# Substitutions in a minibinder against a DUF5318 family protein

The target is a DUF5318 family protein from *Actinomadura*.

Target sequence, possibly a single domain: MWSRRLIVEYGLARRAALAELQSGHLTMADACDAHPYLLRAAKYHGEPTDERCPVCRRERLTHVTYVYGDELGRYAGRVKTTDELAEMAHEYGEFRVYVVEVCQSCAWNHLTVSYVLGHGEHPAASGDEPR

Starting binder sequence: SMIKFLMELIEKAKGRVATKFPNLLIEYTQFMQELEEAGGGENAEEVFEEFMKKLMPKLRKVLKELAAQ

Structure prediction before any mutation:
């Protein structure tokens, strides 16, 4: 049983970055700079989405999910699937999840959402109530 | 810790700064894994020093852009 806490949505920041790209204040080299490890994670562990890349528009975006937290120790920064998060939420009291969108073609990358999981109680979570 | 600091920066990231944080997180995480694999071996201090030389300029750039926002 788990609920998402402290949810941060990065949609406004993403839109601002795309606007800077279109205006020339952000270069393609700066926007489409996914780290080789992120691209590898997207290829082998990525979860497909229905949204096309906002830059190249040729391919659909892939999500890669990272976990961080003091309780995770050596597992901090590992890539996890949605199913693995449910298992971790039972094992750890608190950790943060970062979901990154990636275009495997042009290397666009951006945060989409972050939130906290863990078996700590969250009685009125932001609309997500795991049952 | 550096991970907690980076996580707080990500939560406050805006626009252009937000596009850099996935790469920073990955680089720091990869470094911590390499340091762990080195254990207490003779290379651990050298690995840490090389990483700090590479990371600090990138982090300073991100912090300057965040402060300008």
């Amino acid at each position: 049983m788990w609920s998402r806490r402290l949810i941060v949505e990065y949609g406004l920041a993403r839109r601002a970055a795309l606007a800077e790209l279109q205006s020339g204040h952000l270069t393609m080299a700066d926007a489409c700079d996914a780290h080789p490890y992120l691209l590898r994670a997207a290829k082998y562990h990525g979860e497909p989405t229905d949204e096309r890349c906002p830059v190249c528009r040729r391919e659909r975006l892939t999500h890669v999910t990272y976990v961080y937290g003091d309780e995770l120790g050596r597992y901090a920064g590992r890539v996890k699937t949605t199913d693995e998060l449910a298992e971790m939420a039972h094992e750890y009291g608190e950790f943060r999840v970062y979901v990154v969108e990636v275009c495997q073609s042009c290397a666009w990358n951006h945060l989409t959402v972050s939130y906290v999981l863990g078996h700590g109680e969250h009685p009125a979570a932001s609309g997500d109530e795991p049952r | 810790s550096m991970i907690k600091f980076l996580m707080e920066l990500i939560e406050k990231a805006k626009g252009r700064v937000a596009t850099k944080f996935p790469n920073l997180l990955i680089e720091y995480t990869q470094f911590m894994q390499e340091l762990e694999e080195a254990g207490g071996g003779e290379n651990a201090e050298e690995v840490f020093e090389e990483f700090m030389k590479k990371l600090m300029p990138k982090l300073r750039k991100v912090l300057k852009e965040l402060a300008a926002q």

All structures and changes in binding described here are computed predictions, not measurements.

## 1. Ala18→Val and Asn23→Tyr

The mutant carrying Ala18→Val and Asn23→Tyr ranks worse than the starting design, which remains the reference. In the binder's second helix, Ala18 has no stable partner, whereas Asn23 hydrogen-bonds to the backbone of target Asp33 and rests against target His35. Tyrosine may be too bulky for this close polar contact, but the mutant cannot be placed reliably on the target, and neither substitution is isolated.

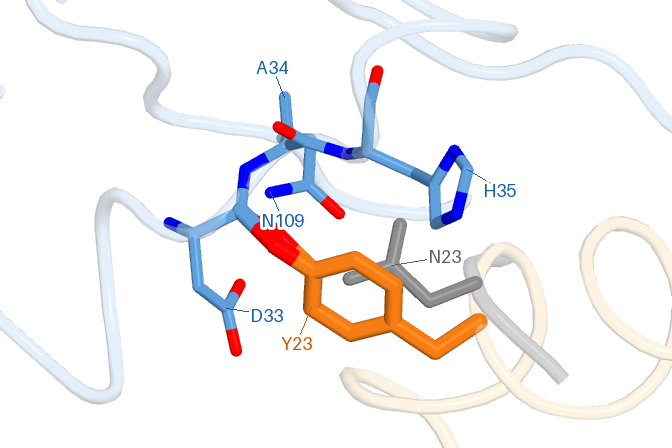
Asn23→Tyr, with the old side chain in gray, the new one in orange, and target Asp33, Ala34, His35 and Asn109 in blue. These views use one predicted model apiece and draw its polar contacts as dashes; the description keeps to bonds found in a majority of the models.

## 2. Gln33→Glu

Gln33→Glu leaves predicted binding about the same and is not retained. The glutamine, in the second helix, only grazes target Arg78, while the negatively charged glutamate lies against it and forms a salt bridge. Binder Asn23 also gains contact with target Ala34. The cost of drawing charged groups out of water may offset these gains.

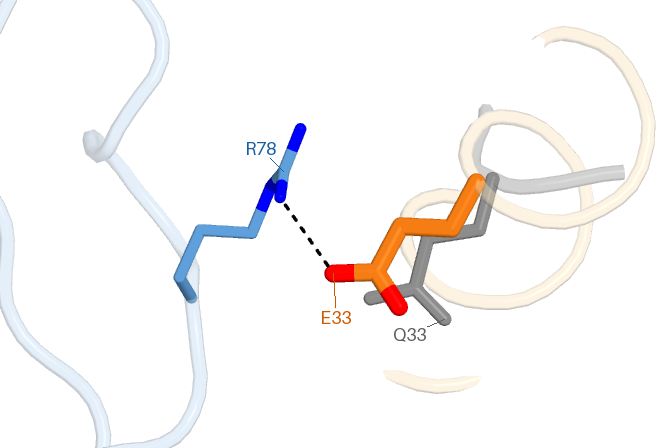
Gln33→Glu beside target Arg78, with the old binder superimposed on the new pose.

## 3. Ile10→Ala

With Ile10→Ala, the mutant ranks about level with the reference, which stands. This first-helix position gives up its packing against target Tyr98 and merely brushes target Tyr10. New contacts may compensate: binder Thr19 hydrogen-bonds to target His110, and binder Phe21 and Pro22 meet target Leu111 and His110, respectively.

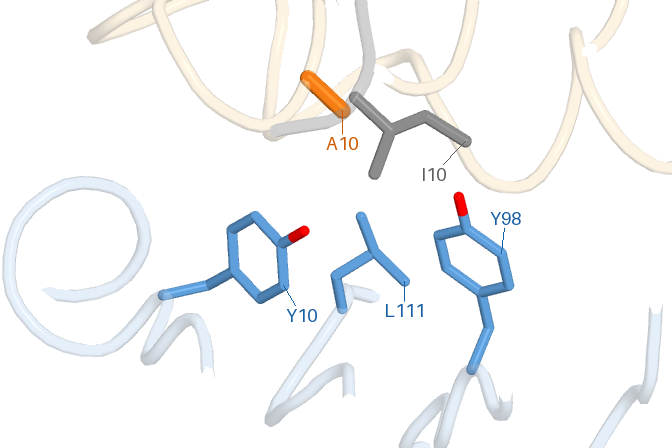
Ile10→Ala among target Tyr10, Tyr98 and Leu111.

## 4. Glu11→Ala, Gly15→Ile and Leu25→Gln

Together, Glu11→Ala, Gly15→Ile and Leu25→Gln give a mutant predicted to bind worse, and they are discarded. In the reference, binder Glu11 forms a salt bridge with target Arg96, the loop residue Gly15 skims target Ala13 and His110, and binder Leu25 leans on target Tyr68. No dependable complex emerges for the mutant. Losing the charge, crowding the loop or making a hydrophobic contact polar could each contribute.

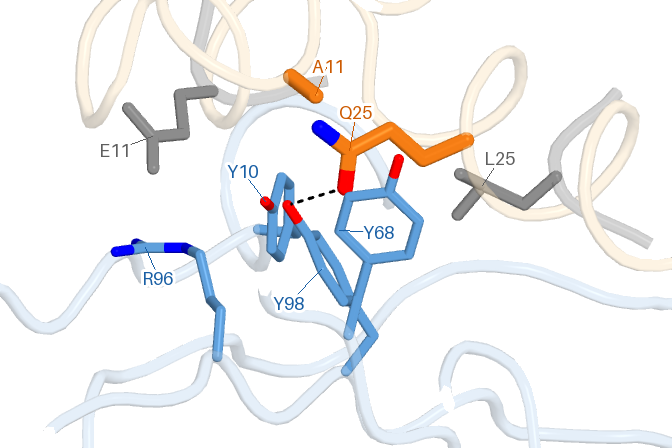
Leu25→Gln and Glu11→Ala with target Tyr10, Tyr68, Arg96 and Tyr98.

## 5. Gly15→Ile, Arg16→Ala and Ile26→His

The combination of Gly15→Ile, Arg16→Ala and Ile26→His ranks worse, leaving the reference in place. Binder Arg16, just after the loop glycine, originally pairs with target Glu20 and touches target Leu26, while binder Ile26 sits against target Tyr37, Leu38 and Tyr66. A polar histidine plausibly suits that hydrophobic patch poorly, although the mutant's binding mode is uncertain and the other substitutions may matter as much.

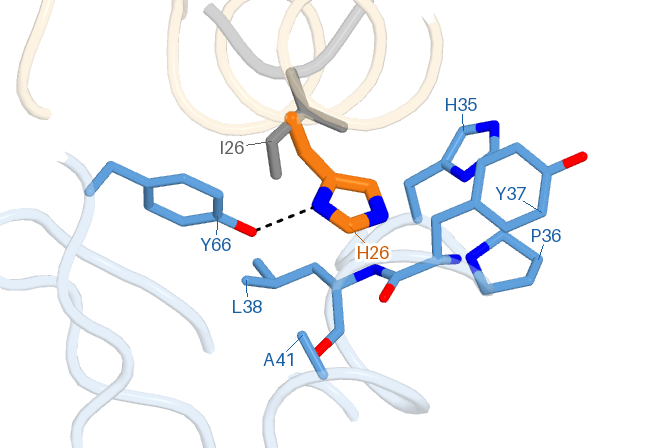
Ile26→His with surrounding target residues, including Tyr37, Leu38 and Tyr66.

## 6. Glu34→Asp

The Glu34→Asp mutant is predicted to bind better and becomes the reference. The glutamate, in the second helix, has no persistent contact with the target. Aspartate keeps the charge on a side chain one carbon shorter and makes glancing contact with target Tyr37. So marginal a contact does not explain the improvement.

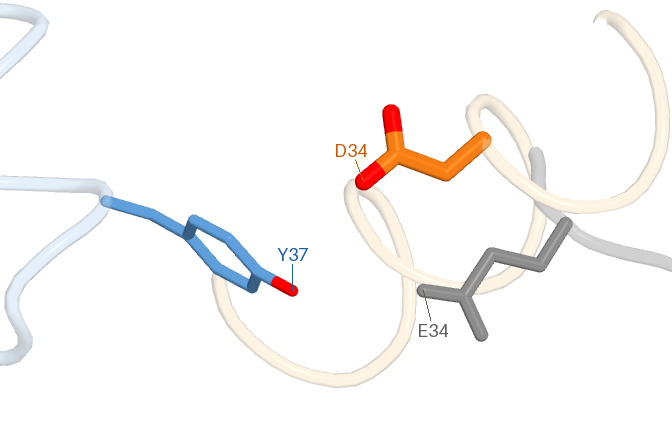
Glu34→Asp near target Tyr37.

## 7. Arg16→Ala, Leu25→Phe and Glu27→Leu

Combining Arg16→Ala, Leu25→Phe and Glu27→Leu makes the design rank far worse, and none is kept. The original side chains all project from the second helix: Arg16 toward target Glu20 and Leu26, Leu25 toward target Tyr68, and Glu27 toward target His35. Disturbing these sites at once may explain why the mutant has no well-defined position on the target.

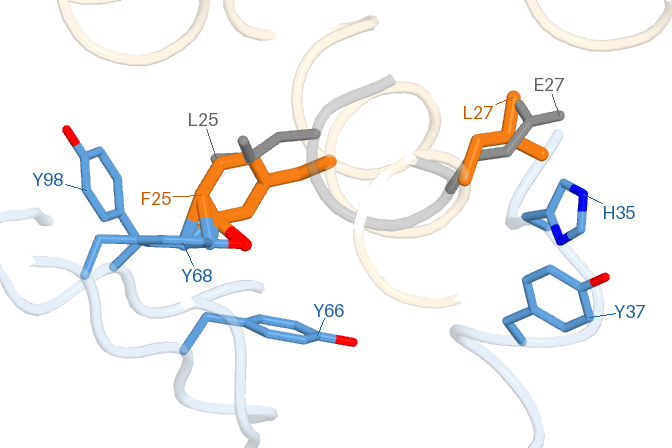
Leu25→Phe and Glu27→Leu with target His35, Tyr37, Tyr66, Tyr68 and Tyr98.

## 8. Gln30→Ala

Gln30→Ala ranks worse than the reference and is dropped. Both side chains at this second-helix position lie against target Tyr37, so the local contact offers no explanation. Further along the helix, binder Arg16 loses its salt bridge with target Glu20, which may reflect a shift in how the binder sits.

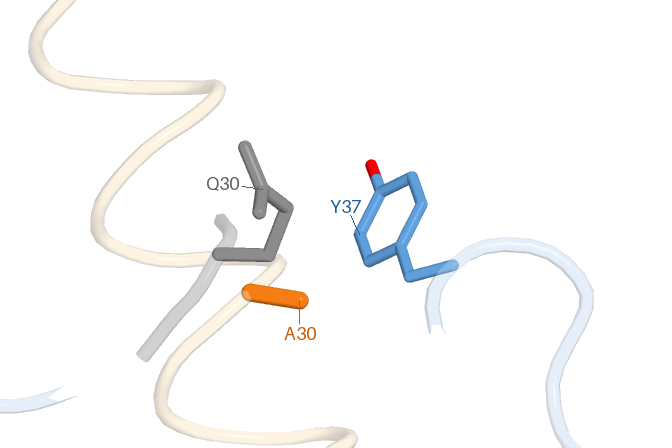
Gln30→Ala beside target Tyr37.

## 9. Thr19→Met

Predicted binding is essentially unchanged by Thr19→Met, so the reference keeps threonine. This second-helix residue originally rests on target His110, whereas the longer, nonpolar methionine reaches target Ala17, Leu26 and Ala31. Among other changes, binder Pro22 gains contact with target Val100, but binder Lys4 loses its salt bridge to target Asp70 and binder Thr29 its packing against target Tyr68. Gains and losses appear to cancel.

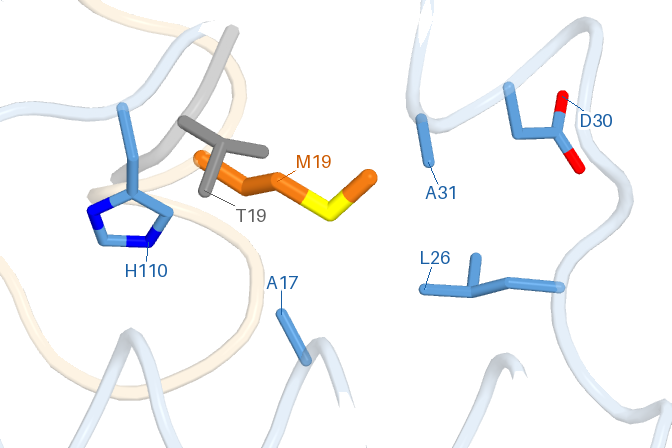
Thr19→Met among target Ala17, Leu26, Asp30, Ala31 and His110.

## 10. Phe31→Val

Phe31→Val yields a mutant predicted to bind worse, which is set aside. The phenylalanine, in the second helix, scarcely reaches target Tyr37, yet with valine the complex is no longer modelled with confidence. Direct contacts do not account for this; the large ring may instead support the binder's own fold.

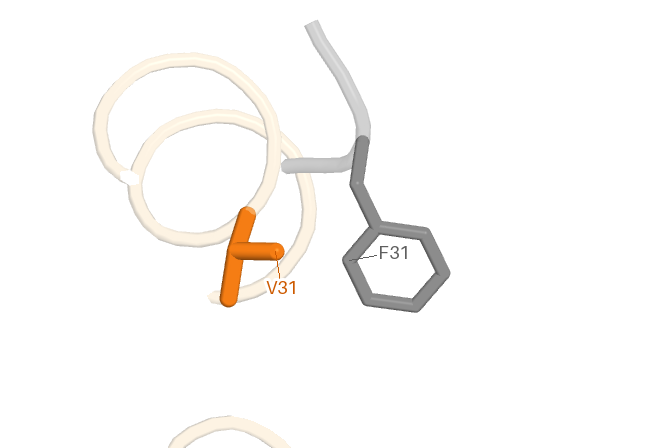
Phe31→Val, with no target residue close enough to be drawn.

## 11. Arg16→Leu, Asn23→His and Leu25→Tyr

The mutant with Arg16→Leu, Asn23→His and Leu25→Tyr ranks far worse, and the reference holds. Leucine cannot reproduce the arginine's salt bridge with target Glu20. Histidine may disrupt the asparagine's hydrogen bonds to the backbone and side chain of target Asp33, and tyrosine may crowd target Tyr68. Without a trustworthy model of the mutant complex, these explanations remain inferences.

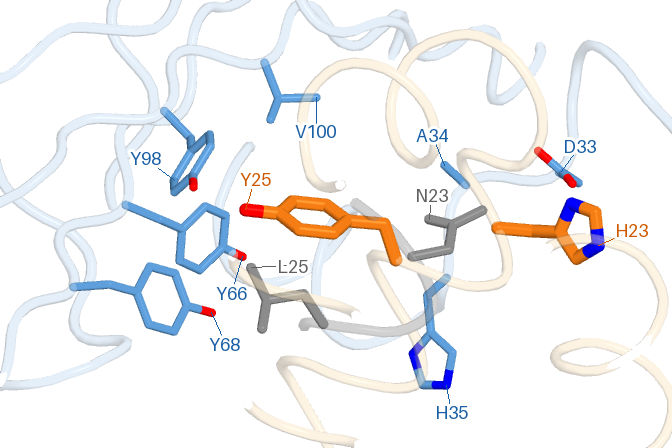
Asn23→His and Leu25→Tyr, overlaid on the earlier design's pose, near target residues including Asp33, His35 and Tyr68.

## 12. Glu11→Gln, Leu25→Arg and Asp34→Thr

With Glu11→Gln, Leu25→Arg and Asp34→Thr, predicted binding is far worse, and nothing is carried forward. The substitutions neutralize the partner of target Arg96, put a positive charge where leucine meets target Tyr68, and remove the aspartate near target Tyr37. A more positive binder may be a poor match for this arginine-bearing surface, but the mutant's placement is too uncertain to tell.

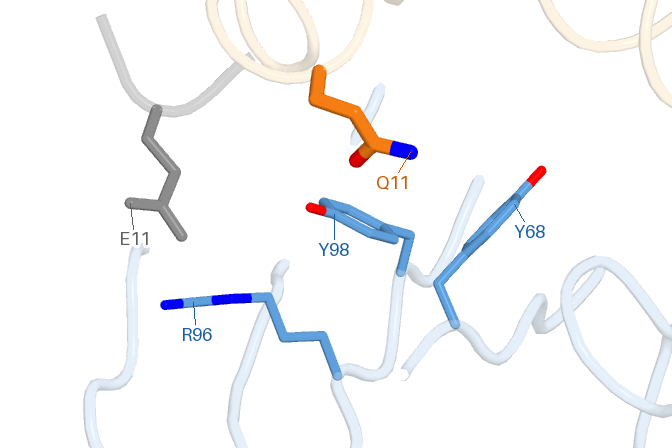
Glu11→Gln, overlaid on the earlier design's pose, with target Tyr68, Arg96 and Tyr98.

## 13. Glu36→Gln

Glu36→Gln ranks worse and is not adopted. In the reference, this glutamate late in the second helix lightly touches target Arg74; glutamine has no lasting contact. Because the side chains are similar in size, the result suggests that the negative charge helps even without a close salt bridge.

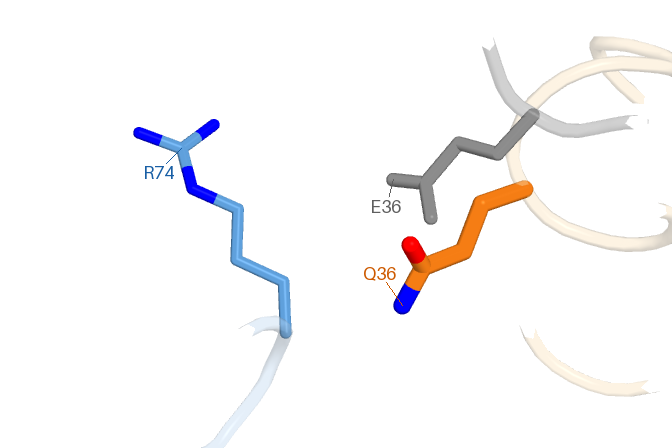
Glu36→Gln near target Arg74.

## 14. Glu11→Asp and Gln30→Gly

Pairing Glu11→Asp with Gln30→Gly produces a mutant predicted to bind far better, and it becomes the reference. Binder Asp11 preserves the salt bridge from the first helix to target Arg96. Binder Gly30 has only faint contact with target Tyr37, but binder Asp34 now packs against that tyrosine and hydrogen-bonds to it.

Removing the side chain at position 30 may let the tyrosine approach the aspartate, whereas alanine, which ranks worse, still presents a methyl group to the ring. Neither substitution is tested alone, so the credit cannot be divided.

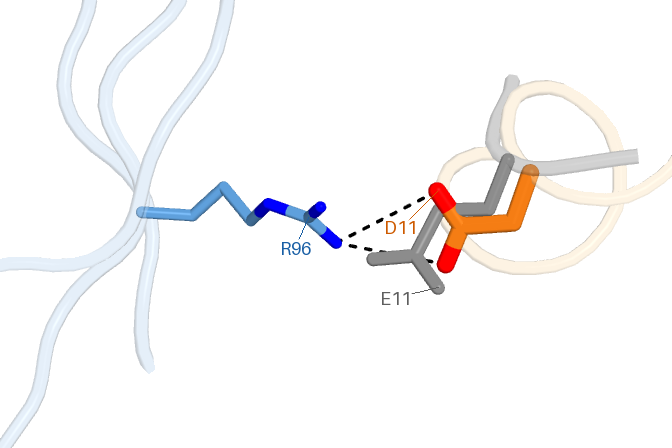
Glu11→Asp beside target Arg96.

## 15. Val47→Lys

The Val47→Lys mutant ranks far worse, so valine stays. Neither residue at this third-helix position makes sustained contact with the target, and the interface does not explain the result. One possibility is that a long, charged side chain disturbs the packing between the binder's helices.

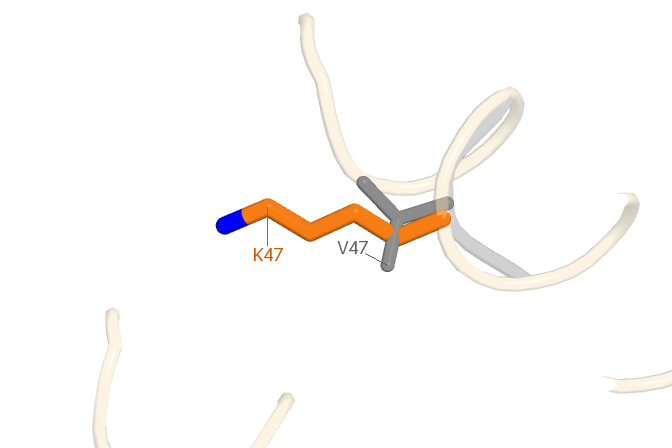
Val47→Lys, with the old binder superimposed on the new pose and no target residue near enough to be drawn.

## 16. Ile3→Ala, Ile26→Leu and Glu36→Asp

A design bearing Ile3→Ala, Ile26→Leu and Glu36→Asp is predicted to bind far worse and is discarded. In the reference, Ile3 of the first helix contacts target Tyr68, binder Ile26 meets target Leu38 and Tyr66, and binder Glu36 now forms a salt bridge with target Arg74. Less hydrophobic surface, altered branching or a shorter reach could each be responsible, but the mutant yields no reliable complex to inspect.

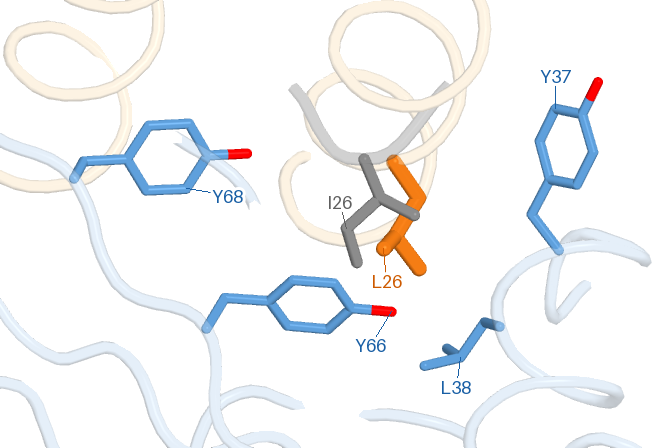
Ile26→Leu among target Tyr37, Leu38, Tyr66 and Tyr68.

## 17. Lys20→Leu, Pro22→Leu and Ile26→Met

Introducing Lys20→Leu, Pro22→Leu and Ile26→Met makes the mutant rank far better, and all three second-helix substitutions are kept. Where binder Pro22 contacts target Leu111, leucine extends across target Tyr98, Val100 and Leu111. Binder Met26 maintains the packing against target Leu38 and Tyr66. Binder Leu20 only grazes target Asp33, giving up the lysine's salt bridge there and its hydrogen bond to the backbone of target Asp30.

Elsewhere, binder Arg16 and Ala18 gain contact with target Ala17 and Tyr10, respectively, and binder Thr19 hydrogen-bonds to the backbone of target Leu111. Hydrogen bonds from binder Asn23 to target Asp33 and from binder Gln33 to the backbone of target Ala76 disappear. Broader hydrophobic packing plausibly outweighs these polar losses, and replacing proline may steady the helix, although no substitution is isolated.

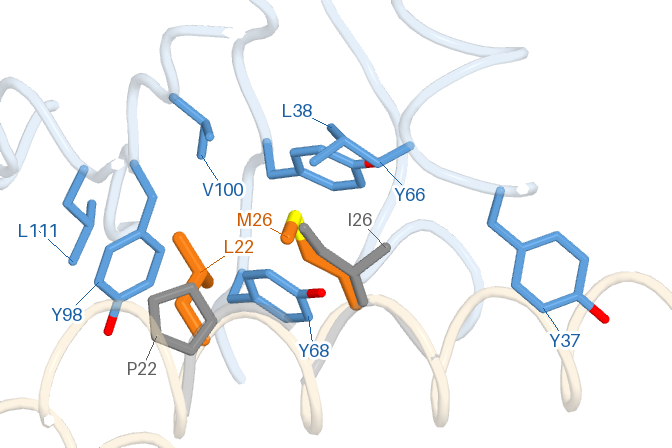
Ile26→Met and Pro22→Leu with target residues including Leu38, Tyr66, Tyr98, Val100 and Leu111.

## The resulting design and what the predictions favor

Mutant 17 is the best design overall and is predicted to bind far better than the start. It carries Glu11→Asp, Lys20→Leu, Pro22→Leu, Ile26→Met, Gln30→Gly and Glu34→Asp.

Final binder sequence: SMIKFLMELIDKAKGRVATLFLNLLMEYTGFMQDLEEAGGGENAEEVFEEFMKKLMPKLRKVLKELAAQ

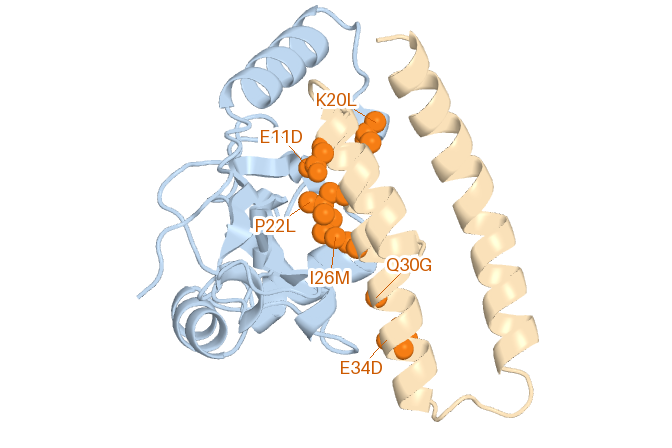
The whole final complex, with the target in pale blue, the binder in pale orange and side chains that differ from the start as orange spheres.

The predictions favor aliphatic side chains and methionine against the target's tyrosine-rich surface. Binder Ile3, Met7 and Leu25 cover target Tyr68, to which binder Thr29 adds a hydrogen bond. Binder Leu22 spans target Tyr98, Val100 and Leu111, and binder Met26 meets target Leu38 and Tyr66.

Around this hydrophobic center, the favored binder has Asp11 facing target Arg96, and Gly30 with Asp34 at target Tyr37; glutamate is preferred to glutamine at binder position 36. It also keeps Arg16, which in the final model pairs with target Asp33 and hydrogen-bonds to the target backbone, and Asn23, which hydrogen-bonds to target Asn109. Binder positions 10, 19 and 33 each tolerate the substitution tried.

The predictions disfavor valine at binder position 31, alanine at 30 and especially lysine at 47, even though positions 31 and 47 have little or no target contact. Replacing binder Arg16, Asn23 or Leu25 also looks best avoided, although that evidence comes only from mutants with several substitutions.